Student: Which surface of the target, a putative general stress protein, does this 68-residue minibinder cover?

The target sequence is MNSGKPVFAICHGPQLLISADVIRGRKLTAVKPIIIDVKNAGAEFYDQEVVVDKDQLVTSRTLDDLPAFNREALRLLGA

The starting binder is SPEDLEYIMLFGAGPLAYVLKARGDRPTIRRVPLPHALYEATPEDRAERERLIAEAIAFHPEAVRALQ

Structure prediction before any mutation:
């Protein structure tokens, strides 16, 4: 997160952003078991198949959301 | 350009997460235990981890191909 490089997180992946203390104020989604954790860490949670924050952070909830996840991740890398 | 491709992918299920770091055409994956997680690996958690790993590995060549 500190170099501004793209970060893509899906399912439980956003928990790593909490551990690294870089989640506060970021817009994201996550898998249901960790929703309360990301909210308590200060993130803005949205229940959507994919959430993009500042064209750097792309998050999704589960494997069912992979098409949207991959689409937005590839778009961001292609820019 | 494909040789400048750089990103981090974070994924996981249950008590385990993975960090994939991409540098050009060579991604690396590192397993990271989630802090304070109970290791209650269900068959469903294991299956989801295996699928997430496979999809993360497959993503990188697609990203390289899309930039060409």
């Amino acid at each position: 997160m500190n170099s501004g490089k793209p970060v893509f997180a899906i399912c439980h992946g956003p928990q790593l952003l909490i551990s690294a203390d870089v989640i506060r104020g970021r817009k994201l989604t996550a898998v249901k078991p960790i929703i309360i954790d990301v909210k308590n860490a200060g993130a803005e949670f949205y229940d959507q198949e994919v959430v993009v924050d500042k064209d750097q952070l792309v998050t999704s909830r589960t494997l069912d959301d992979l098409p949207a996840f991959n689409r937005e991740a590839l778009r961001l890398l292609g820019a | 350009s494909p040789e400048d491709l750089e990103y981090i992918m974070l994924f996981g299920a249950g008590p385990l997460a993975y960090v994939l770091k991409a540098r050009g055409d060579r991604p690396t994956i590192r397993r990271v235990p989630l802090p304070h997680a109970l290791y209650e690996a269900t068959p469903e958690d294991r299956a989801e981890r295996e699928r997430l790993i496979a999809e993360a590995i497959a993503f990188h060549p697609e990203a390289v191909r899309a930039l060409q």

Tutor: A largely nonpolar one. The binder's first strand pairs with the target strand spanning V7 to I10, its second strand reaches target L16, and its helix lies along target residues from L63 to G78. Every structure and effect on binding here is computed, not measured. Each candidate is made from the best design so far, the template.

Student: What happens to binding when the binder carries L to F at position 52?

Tutor: It probably stays level, so the template is unchanged. On the binder's helix, leucine rests against target C11 and L63. The larger ring also reaches target I10, to no evident benefit.

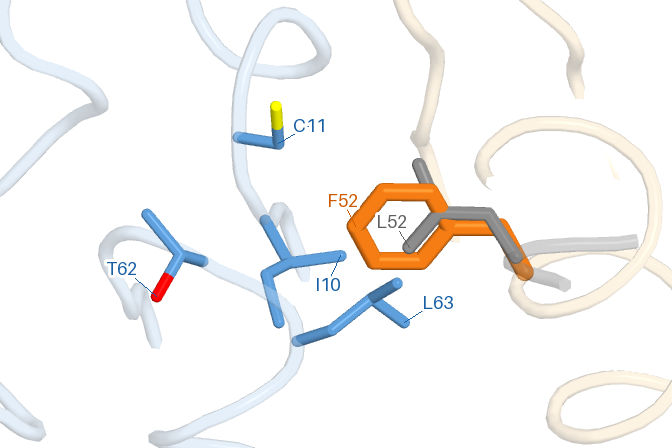
Binder L to F at position 52 near target I10, C11, T62 and L63, with the old side chain gray, the new orange and target residues blue. These views use one predicted model apiece and draw its polar contacts as dashes; some don't hold up in repeat predictions, and the text doesn't count them.

Student: Weaker or stronger: the binder with Y to W at position 18 and V to K at position 32?

Tutor: Neither, by prediction, and the template stands. Either ring at 18, on the second strand, only grazes target L16. Lysine in the loop gives up valine's contact with that leucine, while small shifts elsewhere may compensate.

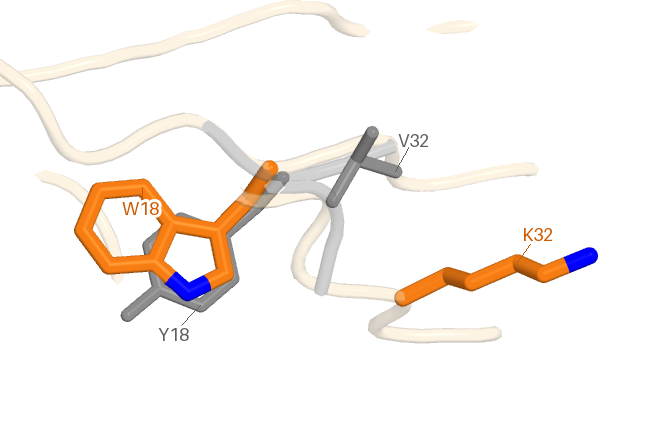
Binder Y to W at position 18 and V to K at position 32, with the old binder laid onto the new pose.

Student: True or false: L to R at position 5 with L to I at position 67 would outperform the template.

Tutor: False, it is predicted to underperform. Binder L5, in a loop, touches target L77, and binder L67, on the helix, touches target G78. Neither replacement keeps a steady contact, and either loss could be responsible.

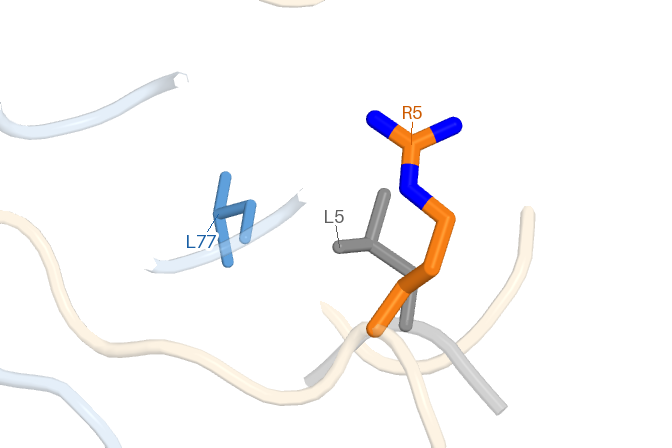
Binder L to R at position 5, beside target L77.

Student: Relative to the template, does A to W at position 63 make a tighter or looser binder?

Tutor: Far looser, in the prediction. This helix alanine lightly brushes target L74 and L77. Tryptophan may be too bulky for the space, but the candidate has no reliable pose to confirm that.

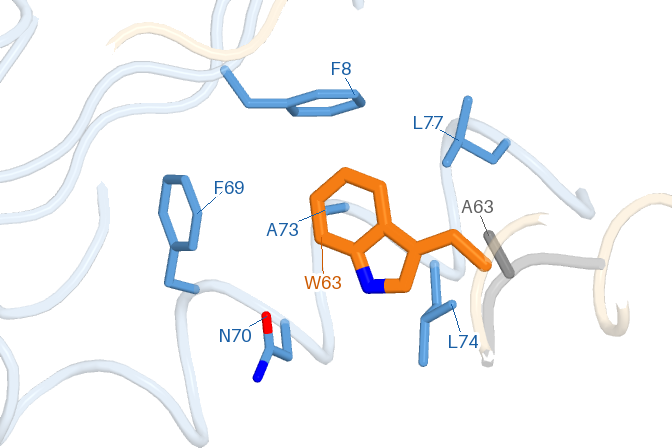
Binder A to W at position 63, with target F8, L74 and L77 among its neighbours.

Student: Is the candidate with A to L at position 13 predicted to be the better binder?

Tutor: No, predicted comparable, so alanine stays. At the end of the first strand it skims target H12. Leucine skims target C11 too, probably burying too little to matter.

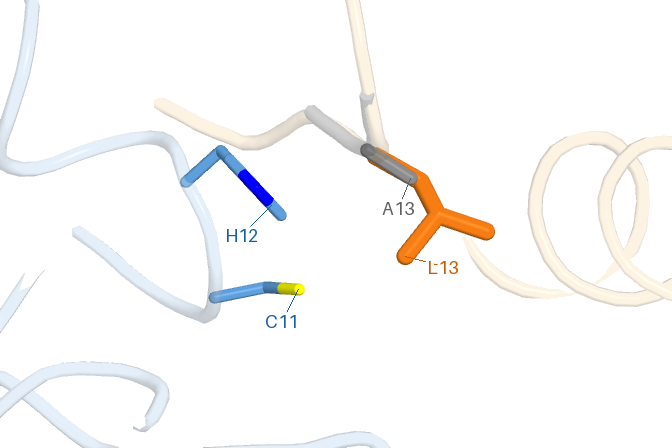
Binder A to L at position 13, near target C11 and H12.

Student: What happens with M to L at position 9 and F to W at position 11?

Tutor: Binding probably deteriorates sharply. On the first strand, binder M9 lies against target F8, and binder F11 just meets target I10 and G13. The edited binder cannot be placed with confidence. The larger ring might disturb strand pairing, but the two effects are not separated.

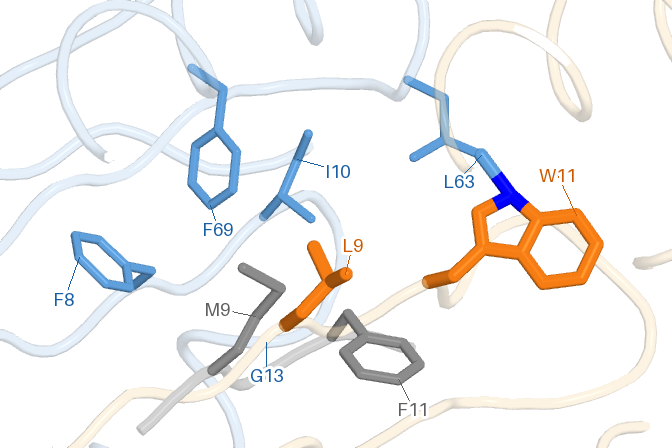
Binder M to L at position 9 and F to W at position 11, near target F8, I10, G13, L63 and F69.

Student: Weaker or stronger: I to E at position 8 with I to K at position 53?

Tutor: Stronger, by prediction, and both edits enter the template. Position 8 keeps its backbone hydrogen bonds to target P6 and F8, and glutamate adds a salt bridge to the positively charged target K5. Helix position 53 has no steady target contact before or after. The bridge is a plausible cause, though neither edit appears alone.

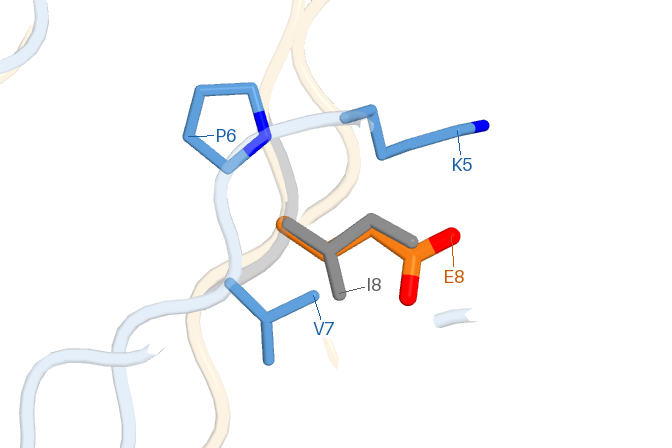
Binder I to E at position 8, near target K5, P6 and V7.

Student: True or false: M to I at position 9 would outperform the template.

Tutor: False, the two are expected to tie, and methionine stays. In this template it touches target F8 and F69. Isoleucine keeps only F8, which suggests the reach to F69 is dispensable.

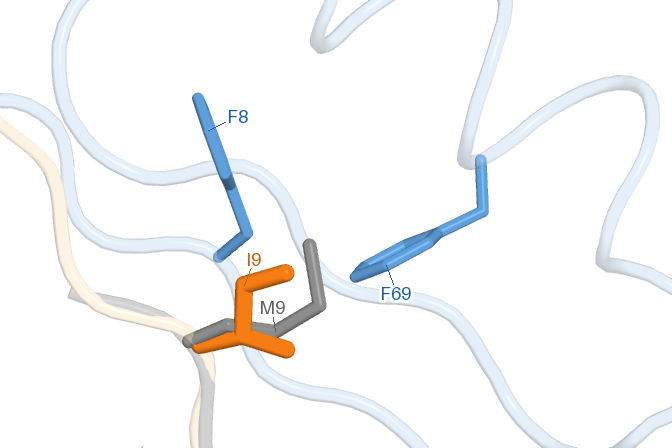
Binder M to I at position 9, beside target F8 and F69.

Student: Is the binder tighter or looser with L to R at position 67?

Tutor: Tighter, as modelled, and this becomes the template. Leucine here makes only glancing contact with target L77 and G78. Arginine lies against L77 and hydrogen-bonds to its backbone. Helix ends often expose carbonyl oxygens, which may explain why a long donor suits this spot.

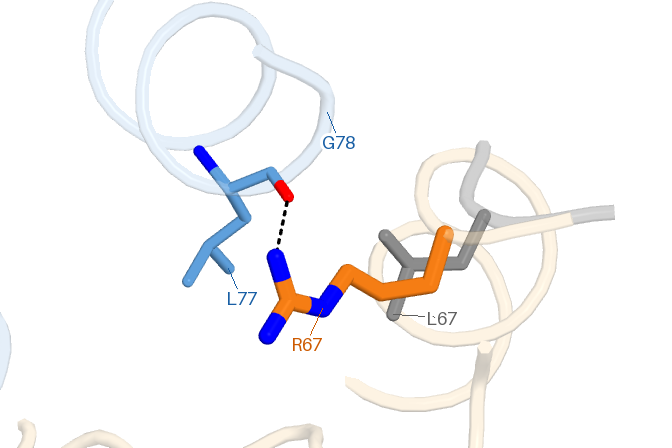
Binder L to R at position 67, beside target L77 and G78.

Student: Is A to L at position 17 predicted to give the better binder?

Tutor: Yes, predicted far better, and the edit is carried forward. From the second strand, alanine touches only target L16, whereas leucine covers target H12 too. Binder G14 gains a backbone hydrogen bond to H12, while binder L34 leaves target H12, Q15 and L16. Leucine at 17 seems to fill this patch more effectively.

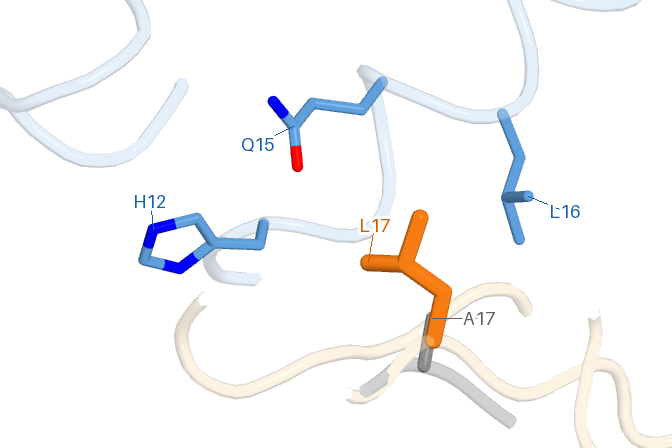
Binder A to L at position 17, near target H12, Q15 and L16.

Student: What happens when the binder carries G to M at position 12?

Tutor: Binding probably deteriorates greatly. This first-strand glycine forms a backbone hydrogen bond with target H12. Methionine yields no trustworthy pose; perhaps a side chain cannot fit where the backbones come so close.

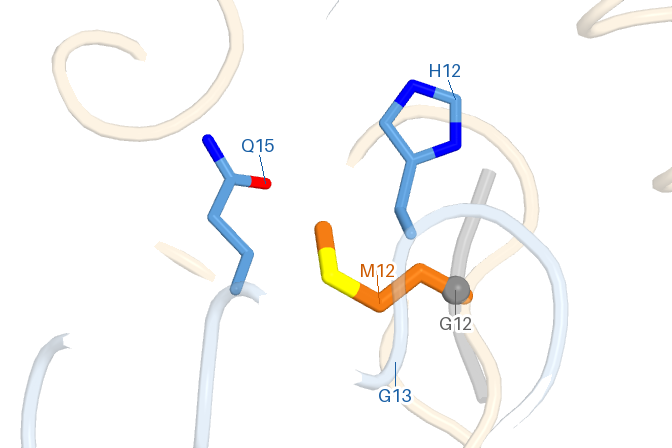
Binder G to M at position 12, near target H12, G13 and Q15.

Student: Weaker or stronger: the binder with L to I at position 52?

Tutor: Weaker, by prediction. Isoleucine still meets target C11 and L63, but binder G12 loses its hydrogen bond to target H12, and binder E48 leaves target L63. Branching nearer the backbone may shift how the binder sits.

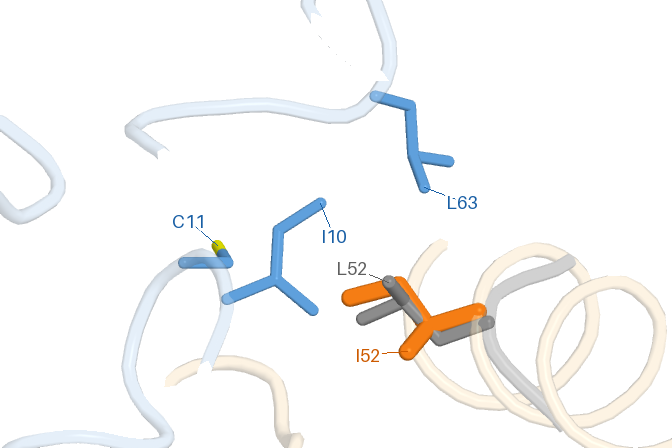
Binder L to I at position 52, near target I10, C11 and L63.

Student: True or false: F to M at position 59 would outperform the template.

Tutor: False, it is predicted to underperform badly. From the helix, phenylalanine nestles among target F8, N70, A73, L74 and L77. Methionine misses N70 and L77, and the losses extend to binder E6's salt bridge and binder R67's hydrogen bond. A broad, rigid ring probably anchors this region better than a flexible chain.

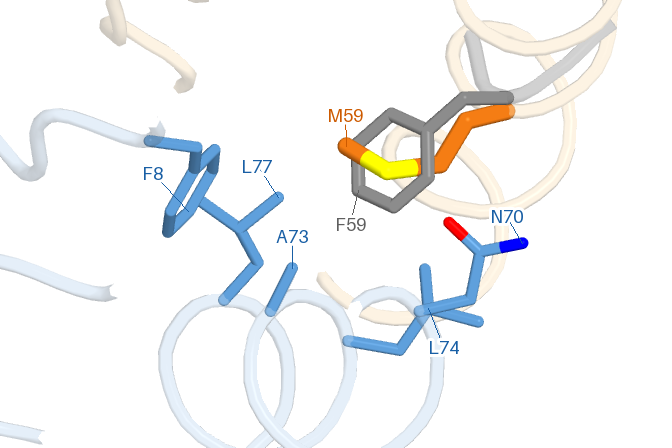
Binder F to M at position 59, among target F8, N70, A73, L74 and L77.

Student: Relative to the template, is L to S at position 10 tighter or looser?

Tutor: Much looser, as computed. Leucine contacts target V7, A9, G13, L16 and L17 while its backbone pairs with target F8 and I10. Small, polar serine would presumably leave that greasy hollow empty, although the pose is too uncertain to tell.

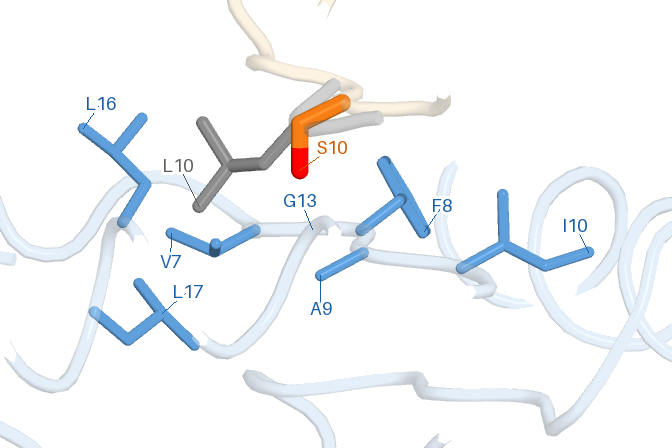
Binder L to S at position 10, among target V7 to I10, G13, L16 and L17.

Student: Is Y to F at position 7 with R to F at position 67 predicted to be the better binder?

Tutor: No, predicted worse. Either ring at 7 contacts target P6, F8 and L77. Phenylalanine at 67 only grazes the target and cannot replace arginine's hydrogen bond. That loss is the likelier cause, but the missing tyrosine hydroxyl could contribute.

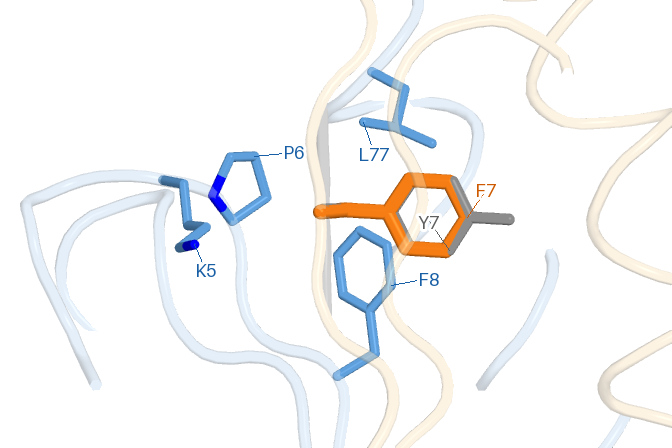
Binder Y to F at position 7, near target K5, P6, F8 and L77.

Student: What happens with E to R at position 48 and A to S at position 66?

Tutor: Binding probably falls steeply. Both sit on the helix. Arginine keeps glutamate's contact with target L63 and adds target C11, while either residue at 66 merely brushes target L74 and G78. Binder G14 loses its hydrogen bond to target H12, but the contacts hardly explain so large a drop.

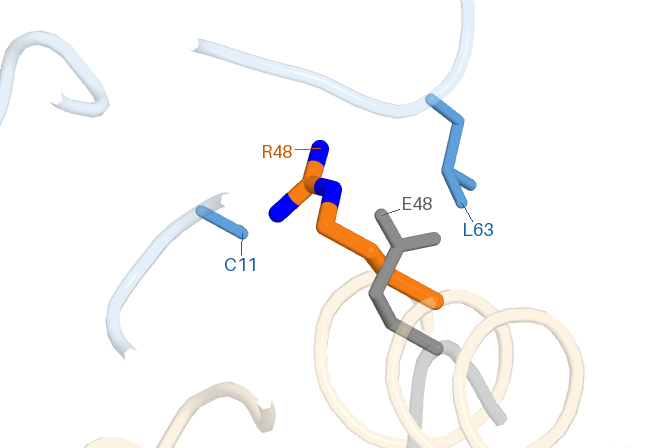
Binder E to R at position 48, near target C11 and L63.

Student: Weaker or stronger: the binder with L to W at position 52?

Tutor: Weaker, as modelled. Tryptophan adds target I10, T62 and L66 to leucine's contacts, yet binder G12 and E48 lose the same contacts as with isoleucine. Since phenylalanine ties in an earlier template, fit seems to matter more here than reach.

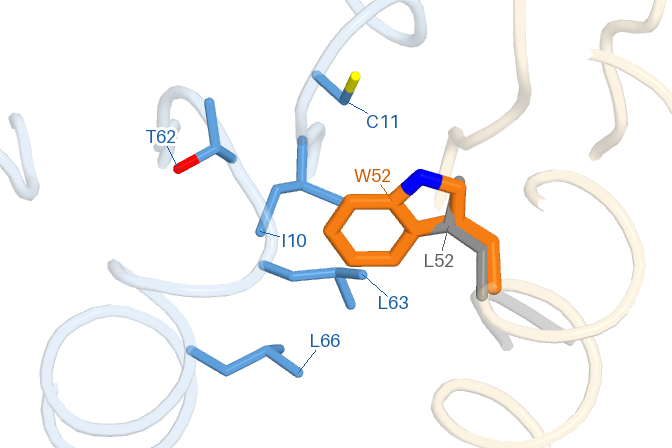
Binder L to W at position 52, near target I10, C11, T62, L63 and L66.

Student: True or false: E to Y at position 8 with L to Y at position 17 would outperform the template.

Tutor: False, it is expected to fall far short. Tyrosine at 8 keeps the backbone pairing and touches target N2 and K5, but forfeits the salt bridge. Tyrosine at 17 adds target Q15, while binder E48 and L52 lose contacts. Lost charge, added bulk or both could be responsible.

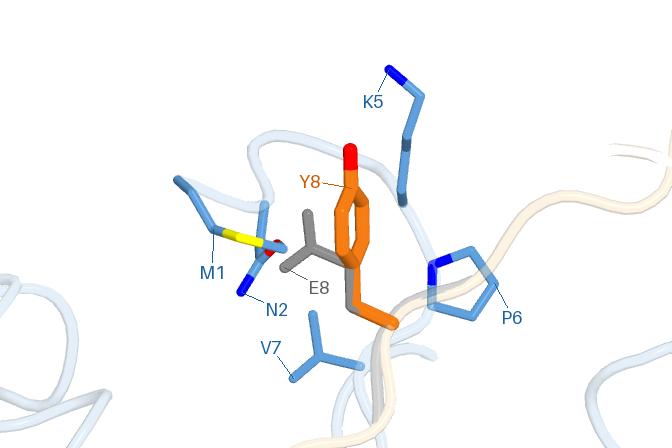
Binder E to Y at position 8, near target M1, N2, K5, P6 and V7.

Student: Which design comes out best overall?

Tutor: The template carrying I to E at position 8, A to L at position 17, I to K at position 53 and L to R at position 67. It is predicted to bind far better than the start, with a confidently modelled interface.

Its sequence is SPEDLEYEMLFGAGPLLYVLKARGDRPTIRRVPLPHALYEATPEDRAERERLKAEAIAFHPEAVRARQ

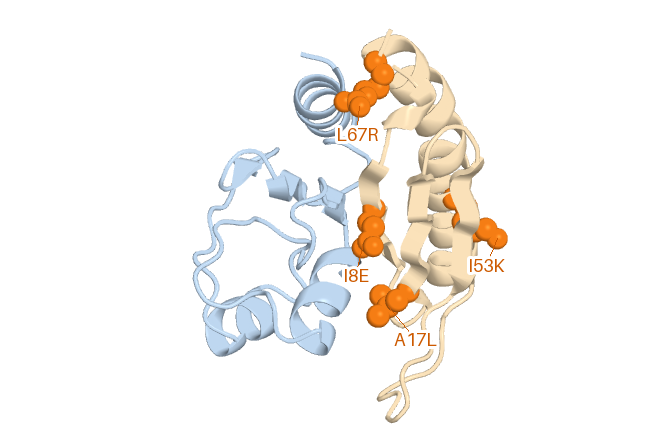
The final complex, with the target pale blue, the binder pale orange and side chains that differ from the start as orange spheres.

Student: What does this target want from a binder?

Tutor: The predictions favor a strand paired with the target's, with leucine at binder position 10 in the nonpolar hollow and glycine at 12, plus a helix offering phenylalanine at 59 and leucine, or possibly phenylalanine, at 52. Around that core they favor leucine at 17 over target H12 and L16, arginine at 67 by the backbone of target L77, and probably an acid at 8 facing target K5.

They disfavor bulk at binder positions 12 and 63, serine at 10, methionine at 59, and isoleucine or tryptophan at 52. Touching more of the target does not by itself improve predicted binding, especially when backbone hydrogen bonds are lost in exchange.